Engineer: The target is an epoxide hydrolase from Xylariomycetidae.

Target sequence: MTGDSKDSLISALCGPEIWQWDSNGSCSISFKKDGTGLLRAGAELSIFIAAEFAWELKSSENTEDNPSFDIQITLTTRVHPYLRESRQHYTLLNEQALTSAAFQPKTYTIRLEEGRFDEPATPCVNSPPFLHRPPKFALRLSFDKSPFPPLEEWREEAKFAAEQCRFWEYKEFADKEVPRDGVLAALLHKVTG

Starting minibinder sequence: MSRRERRRIRRRRLRRAIRRSIRIIRSAIRAARRTGGSETALRWVRIALDNLERLRRMYRAAA

Co-folded model of the target and the binder:
């Protein structure tokens, strides 16, 4: 029973290719079943973190209706595979932006939810919904604290990025955008499928 | 959603990105001053400026 719940969590966590904070994919996290993952922090075409990490799911004995799980994440300096070819253009990544403290093991409490969620980067809709409809997402991954390093773990030369973007506040990530134009068709497909 | 609406949304997103990029540049310059103009800090400023130029080109192309 506990093993089935843990396997289901791992499948859900690793199912999405990426968990996005923003629709442009500037800030994201992804997990693989082999115990590795990728963390990206960027803004407006700049990339500051593009790190592979190791992760391990810790046992949780609190598997209630709204389960929370502890996970250990250890960032490495190894560059995100999608950027390896471009490394010489992005030589100021990972250890060039972050102090050694950022690469120590850290424990997080995570939660996975199904529902209808706003894009984490723009959770408020101030425009009339019928004229400007922000995207909705079916899945949300939440952390008790941001997986992005806090300000103290940024080197002085790169602190401007963290100060301006406030990456340490990014604790929610989304996946599975709900199609706005095809919502009815998608619902009919689910019923028949 | 019409093609005109999609273009308007794209341009709005680019305007926001340009404004954020300008704020990032200002902060990078401030960081360069705090570090006495270190080579690393000046490289960050150059990268941010190049990216602003790219965003402005994308905005003009979305017209």
């Amino acid at each position: 029973m506990t093993g089935d719940s843990k396997d289901s969590l791992i499948s859900a966590l690793c199912g999405p290719e990426i968990w996005q904070w923003d629709s442009n994919g500037s800030c994201s996290i992804s997990f693989k079943k082999d115990g590795t993952g990728l963390l990206r922090a960027g803004a407006e075409l700049s990339i500051f973190i593009a790190a592979e990490f190791a992760w391990e799911l810790k046992s949780s004995e609190n598997t209630e209706d709204n389960p929370s799980f502890d996970i250990q994440i250890t960032l490495t300096t190894r560059v995100h595979p999608y950027l390896r070819e471009s490394r010489q253009h992005y030589t100021l990544l990972n250890e060039q932006a972050l102090t050694s403290a950022a690469f120590q093991p850290k424990t997080y409490t995570i939660r996975l939810e199904e529902g209808r969620f706003d894009e984490p980067a723009t959770p408020c809709v101030n425009s009339p919904p019928f004229l400007h409809r922000p995207p909705k997402f079916a899945l949300r991954l939440s952390f008790d604290k941001s997986p992005f390093p806090p300000l103290e773990e940024w080197r002085e030369e790169a602190k401007f990025a963290a100060e301006q973007c406030r990456f340490w506040e990014y604790k929610e990530f989304a996946d599975k955008e709900v199609p706005r134009d095809g919502v009815l068709a998608a619902l009919l497909h689910k019923v028949t499928g | 959603m019409s093609r005109r609406e999609r273009r308007r949304i794209r341009r709005r997103r680019l305007r926001r990105a340009i404004r954020r990029s300008i704020r990032i540049i200002r902060s990078a310059i401030r960081a360069a001053r705090r570090t006495g103009g270190s080579e690393t800090a000046l490289r960050w400023v150059r990268i941010a400026l190049d990216n602003l130029e790219r965003l402005r080109r994308m905005y003009r192309a979305a017209a």

Analyst: All structures and binding effects here come from computational prediction, not from measurement.

Engineer: The first trial changes the binder's isoleucine 9 to valine, in helix 1. How does it fare?

Analyst: It scores level with the starting design, which remains the current lead. Neither version has a reliable predicted placement on the target, so the slightly smaller side chain can't be tied to any contact.

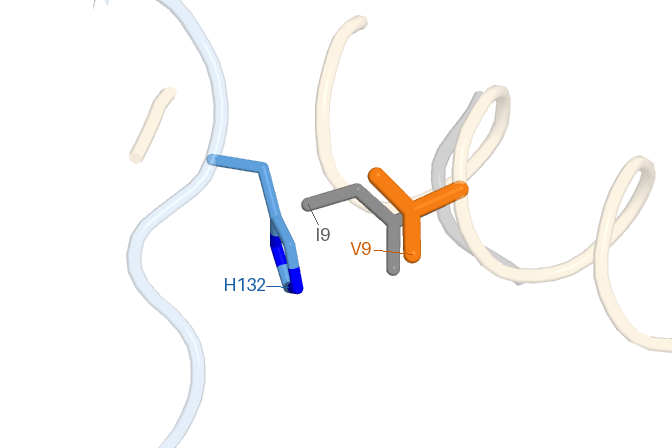
Isoleucine 9 to valine near target His132, with the old side chain in gray, the new one in orange and target residues in blue. These views use one predicted model apiece and draw its polar contacts as dashes; the text counts only contacts that most of the models share.

Engineer: What about arginine 23 to serine, on the same helix?

Analyst: The score is essentially unchanged, and the edit is dropped. A long, positive side chain becomes a short, neutral one, but where the binder sits stays uncertain.

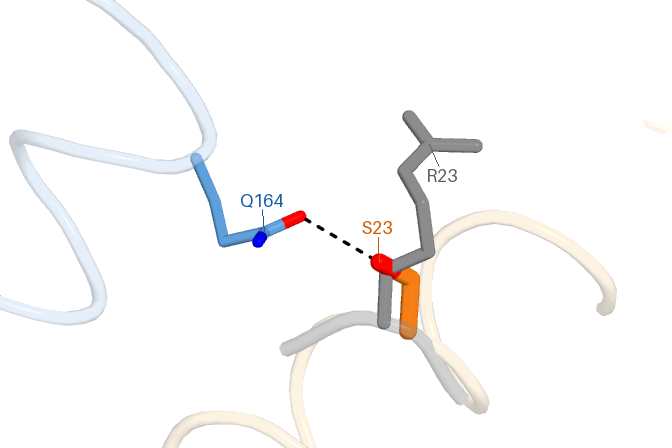
Arginine 23 to serine, shown with target Gln164.

Engineer: On helix 2, what does tryptophan 44 to methionine do?

Analyst: It scores below the current lead and is discarded. A flexible chain replaces a broad aromatic ring system, but with neither design docked convincingly, contacts can't explain the decline.

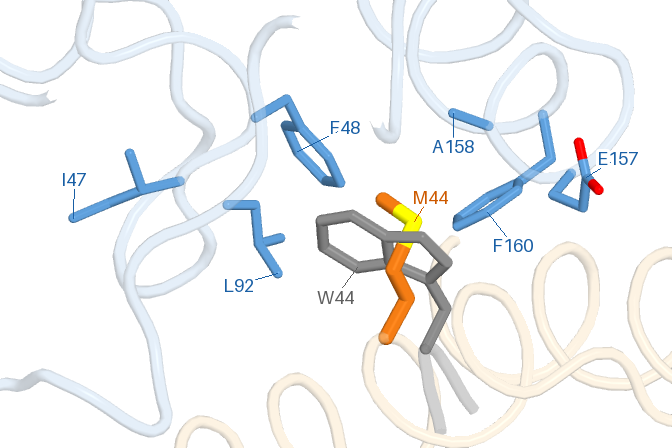
Tryptophan 44 to methionine, with target residues including Phe48, Leu92 and Phe160.

Engineer: And arginine 6 to alanine, in helix 1?

Analyst: That makes no real difference to the score, so Arg6 stays. The arginine has no dependable position against the target, and the alanine finds no consistent partner.

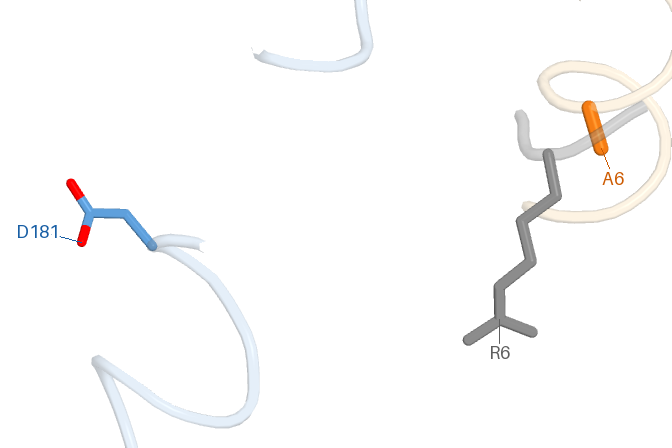
Arginine 6 to alanine, shown with target Asp181.

Engineer: How does tryptophan 44 to tyrosine compare?

Analyst: It is predicted to stabilize the complex, and becomes the current lead. Where the tryptophan has no settled placement, Tyr44 nestles against the target's Phe48, Leu92, Glu157, Ala158 and Phe160, and hydrogen bonds to the backbone of Leu92. The site seems to suit a ring that can cover nonpolar surface while offering a hydroxyl to the backbone, a combination that tryptophan and methionine both lack.

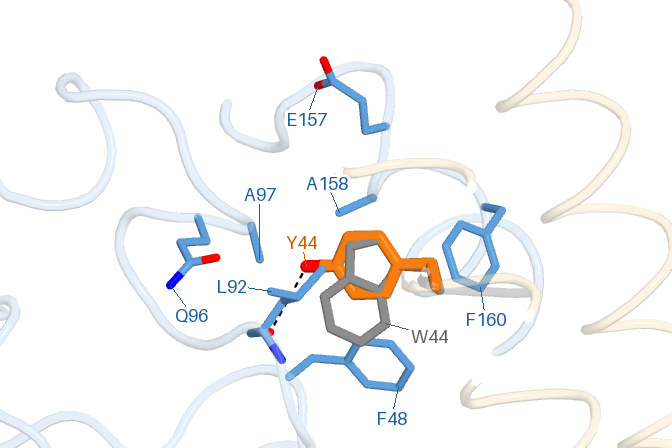
Tryptophan 44 to tyrosine, with target residues including Phe48, Leu92, Glu157, Ala158 and Phe160.

Engineer: With Tyr44 in place, what comes of glutamate 5 to asparagine?

Analyst: It ties with the current lead and isn't kept. Glu5, near the start of helix 1, only grazes target Leu131, and the shorter asparagine has no lasting contact. That light touch apparently contributes little.

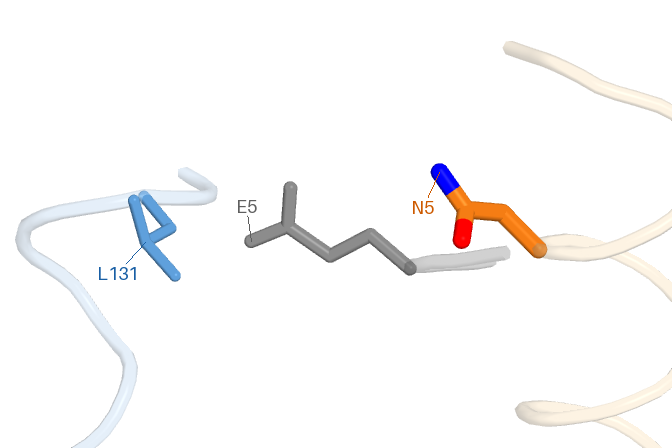
Glutamate 5 to asparagine, shown with target Leu131.

Engineer: The next trial takes the binder's isoleucine 47 to asparagine, in helix 2.

Analyst: That design is superior by the score and takes over as the current lead. Ile47 rests against target Tyr90, whereas Asn47 forms a hydrogen bond with target Ser46. A small polar amide may suit this spot, beside a serine hydroxyl, better than a branched hydrocarbon does.

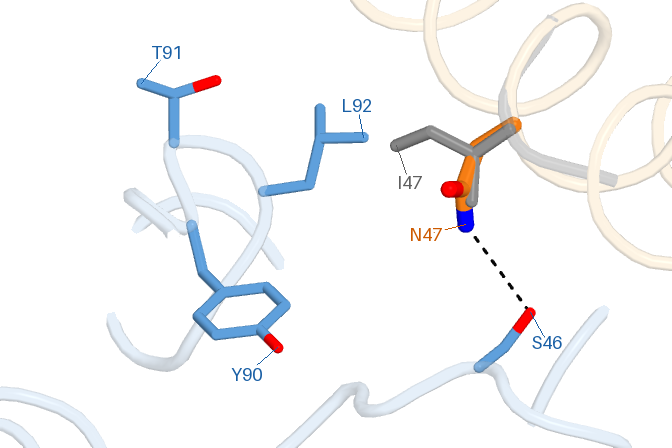
Isoleucine 47 to asparagine, with target Ser46, Tyr90, Thr91 and Leu92.

Engineer: What does isoleucine 9 to valine do in this new background?

Analyst: Again the score hardly moves, and Ile9 is retained. This time there is a contact to compare: the isoleucine leans on target His132, while valine, one carbon smaller, doesn't hold on to the target. The His132 contact therefore looks dispensable.

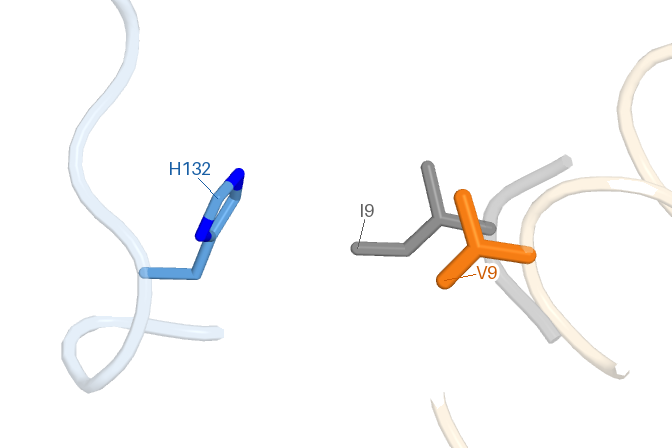
Isoleucine 9 to valine, shown with target His132.

Engineer: And tyrosine 44 to glutamate?

Analyst: It scores far below the current lead, so Tyr44 stays. The binder no longer has a trustworthy placement, and the ring's packing and its hydrogen bond to target Leu92 can't be counted on. Glutamate would put a negative charge among nonpolar side chains and near target Glu157, which plausibly adds to the cost of losing the ring.

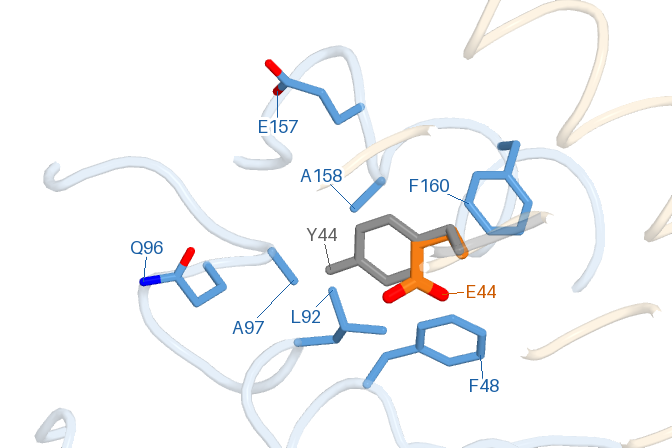
Tyrosine 44 to glutamate, laid onto the earlier design's pose, with target residues including Phe48, Leu92, Glu157 and Phe160.

Engineer: One helical turn along, what about alanine 48 to leucine?

Analyst: This edit is predicted to stabilize the complex by a large margin, and it joins Tyr44 and Asn47 in the current lead. Ala48 makes no persistent contact, but Leu48 reaches target Phe160, which Tyr44 also touches. The binder's Asn51 gains a hydrogen bond to the backbone of target Leu45 as well. Leucine probably fills a gap against the phenyl ring and helps seat helix 2.

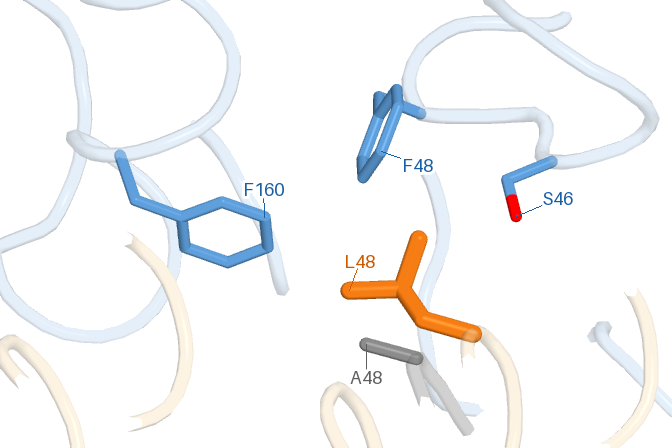
Alanine 48 to leucine, with target Ser46, Phe48 and Phe160.

Engineer: Back on helix 1, how does arginine 12 to isoleucine do?

Analyst: It comes out about even and isn't carried forward. Arg12 has no regular partner, and isoleucine merely brushes target Asn126 and Pro128. Such a glancing contact presumably buries too little surface to matter.

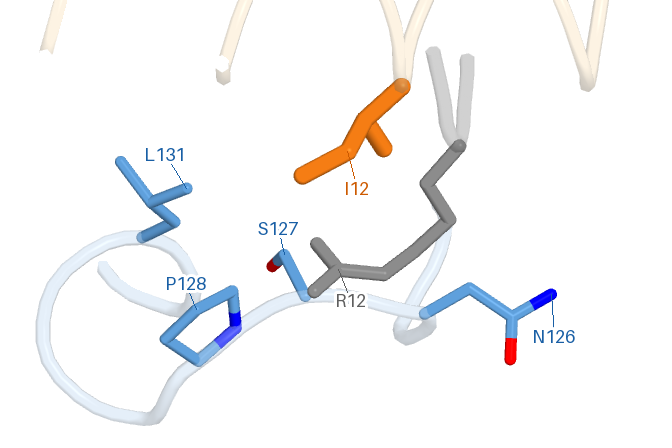
Arginine 12 to isoleucine, with target Asn126, Ser127, Pro128 and Leu131.

Engineer: What happens with threonine 35 to lysine, at the end of that helix?

Analyst: The variant is inferior by the score and is set aside. Thr35 lies against target Glu156 and Glu157, while lysine keeps only Glu156. A positive charge might look attractive beside these acids, but no salt bridge from Lys35 appears. Compact fit may count for more here than charge.

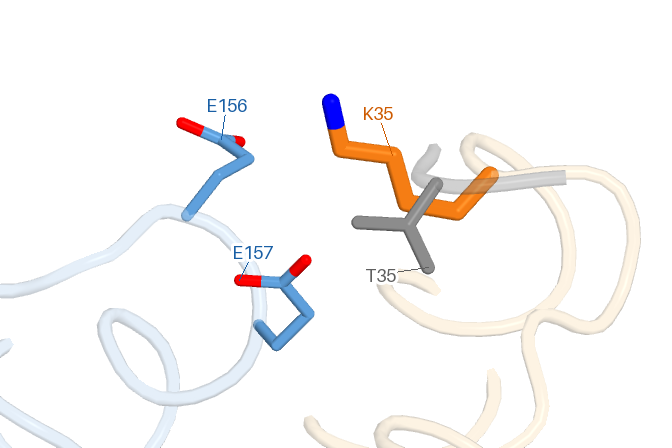
Threonine 35 to lysine, with target Glu156 and Glu157.

Engineer: And glutamate 5 to glutamine?

Analyst: The score is much the same, so Glu5 remains. Like asparagine, glutamine gives up the faint contact with target Leu131. Elsewhere, the binder's Arg13 comes close to target Arg180, a pairing of like charges that brings no evident penalty.

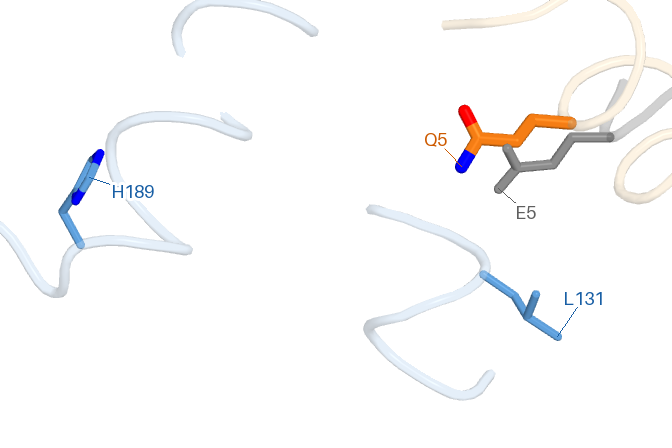
Glutamate 5 to glutamine, with target Leu131 and His189.

Engineer: What is the result for threonine 35 to histidine?

Analyst: It is predicted to destabilize the complex, and Thr35 is kept. Histidine still touches target Glu156 and Glu157, but the binder's neighboring Arg34 loses its salt bridge to Glu156. Lysine and histidine are both bigger than threonine, which suggests that extra bulk disturbs the arrangement around these glutamates.

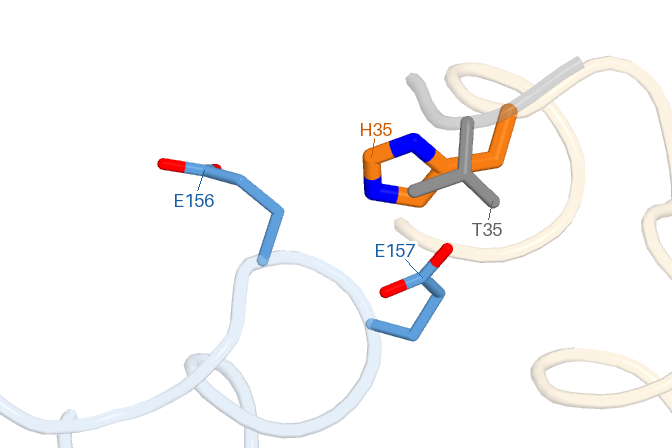
Threonine 35 to histidine, with target Glu156 and Glu157.

Engineer: On helix 2, how does asparagine 51 to phenylalanine fare?

Analyst: It scores below the current lead and isn't adopted. Asn51 sits against target Leu45 and hydrogen bonds to both its backbone and target Ser46. Phenylalanine contacts Leu45, Ser46 and Tyr90 but can't form those bonds. The added nonpolar contact seems not to repay their loss.

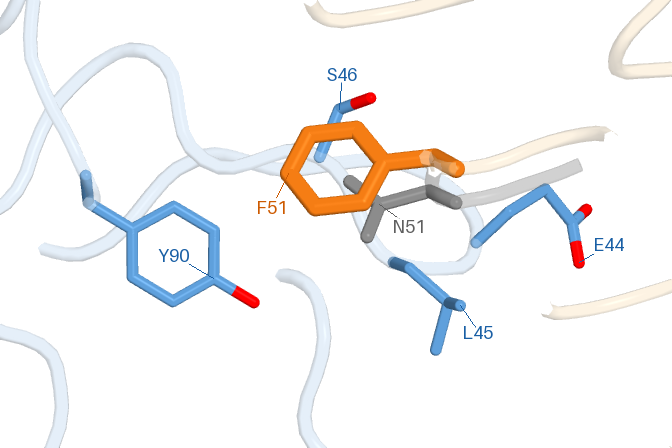
Asparagine 51 to phenylalanine, with target Glu44, Leu45, Ser46 and Tyr90.

Engineer: Which design is best overall?

Analyst: The one combining tryptophan 44 to tyrosine, isoleucine 47 to asparagine and alanine 48 to leucine. It scores far above the start, and its interface is predicted with confidence.

Final sequence: MSRRERRRIRRRRLRRAIRRSIRIIRSAIRAARRTGGSETALRYVRNLLDNLERLRRMYRAAA

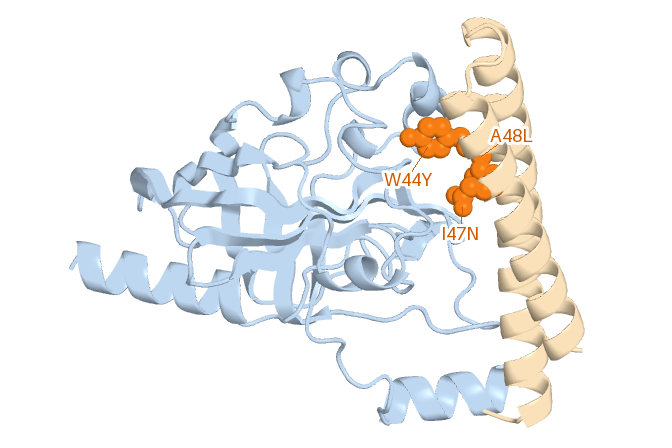
The final complex, with the target in pale blue, the binder in pale orange and side chains that differ from the start as orange spheres.

Engineer: So what does this target want from a binder?

Analyst: The predictions favor an interface centered on helix 2. They call for tyrosine at 44, bringing a ring and a hydrogen bond to the backbone of target Leu92, and a nonpolar side chain such as leucine at 48, against target Phe160. Asparagine is favored at 51, for hydrogen bonds to target Leu45 and Ser46, and at 47, although in the final model Asn47 rests on target Leu92 instead of bonding to Ser46.

On helix 1, the predictions favor a compact Thr35 beside Arg34's salt bridge to target Glu156. The binder's Ile24, Ala28 and Ala31 also cover Phe160, and its Arg20 pairs with target Glu44, but none of these is tested by an edit. Substitutions at binder positions 5, 9 and 12 make little predicted difference. The changes to avoid, by these predictions, are losing the tyrosine at 44, especially to an acid, adding bulk at 35, and trading Asn51's hydrogen bonds for a nonpolar ring.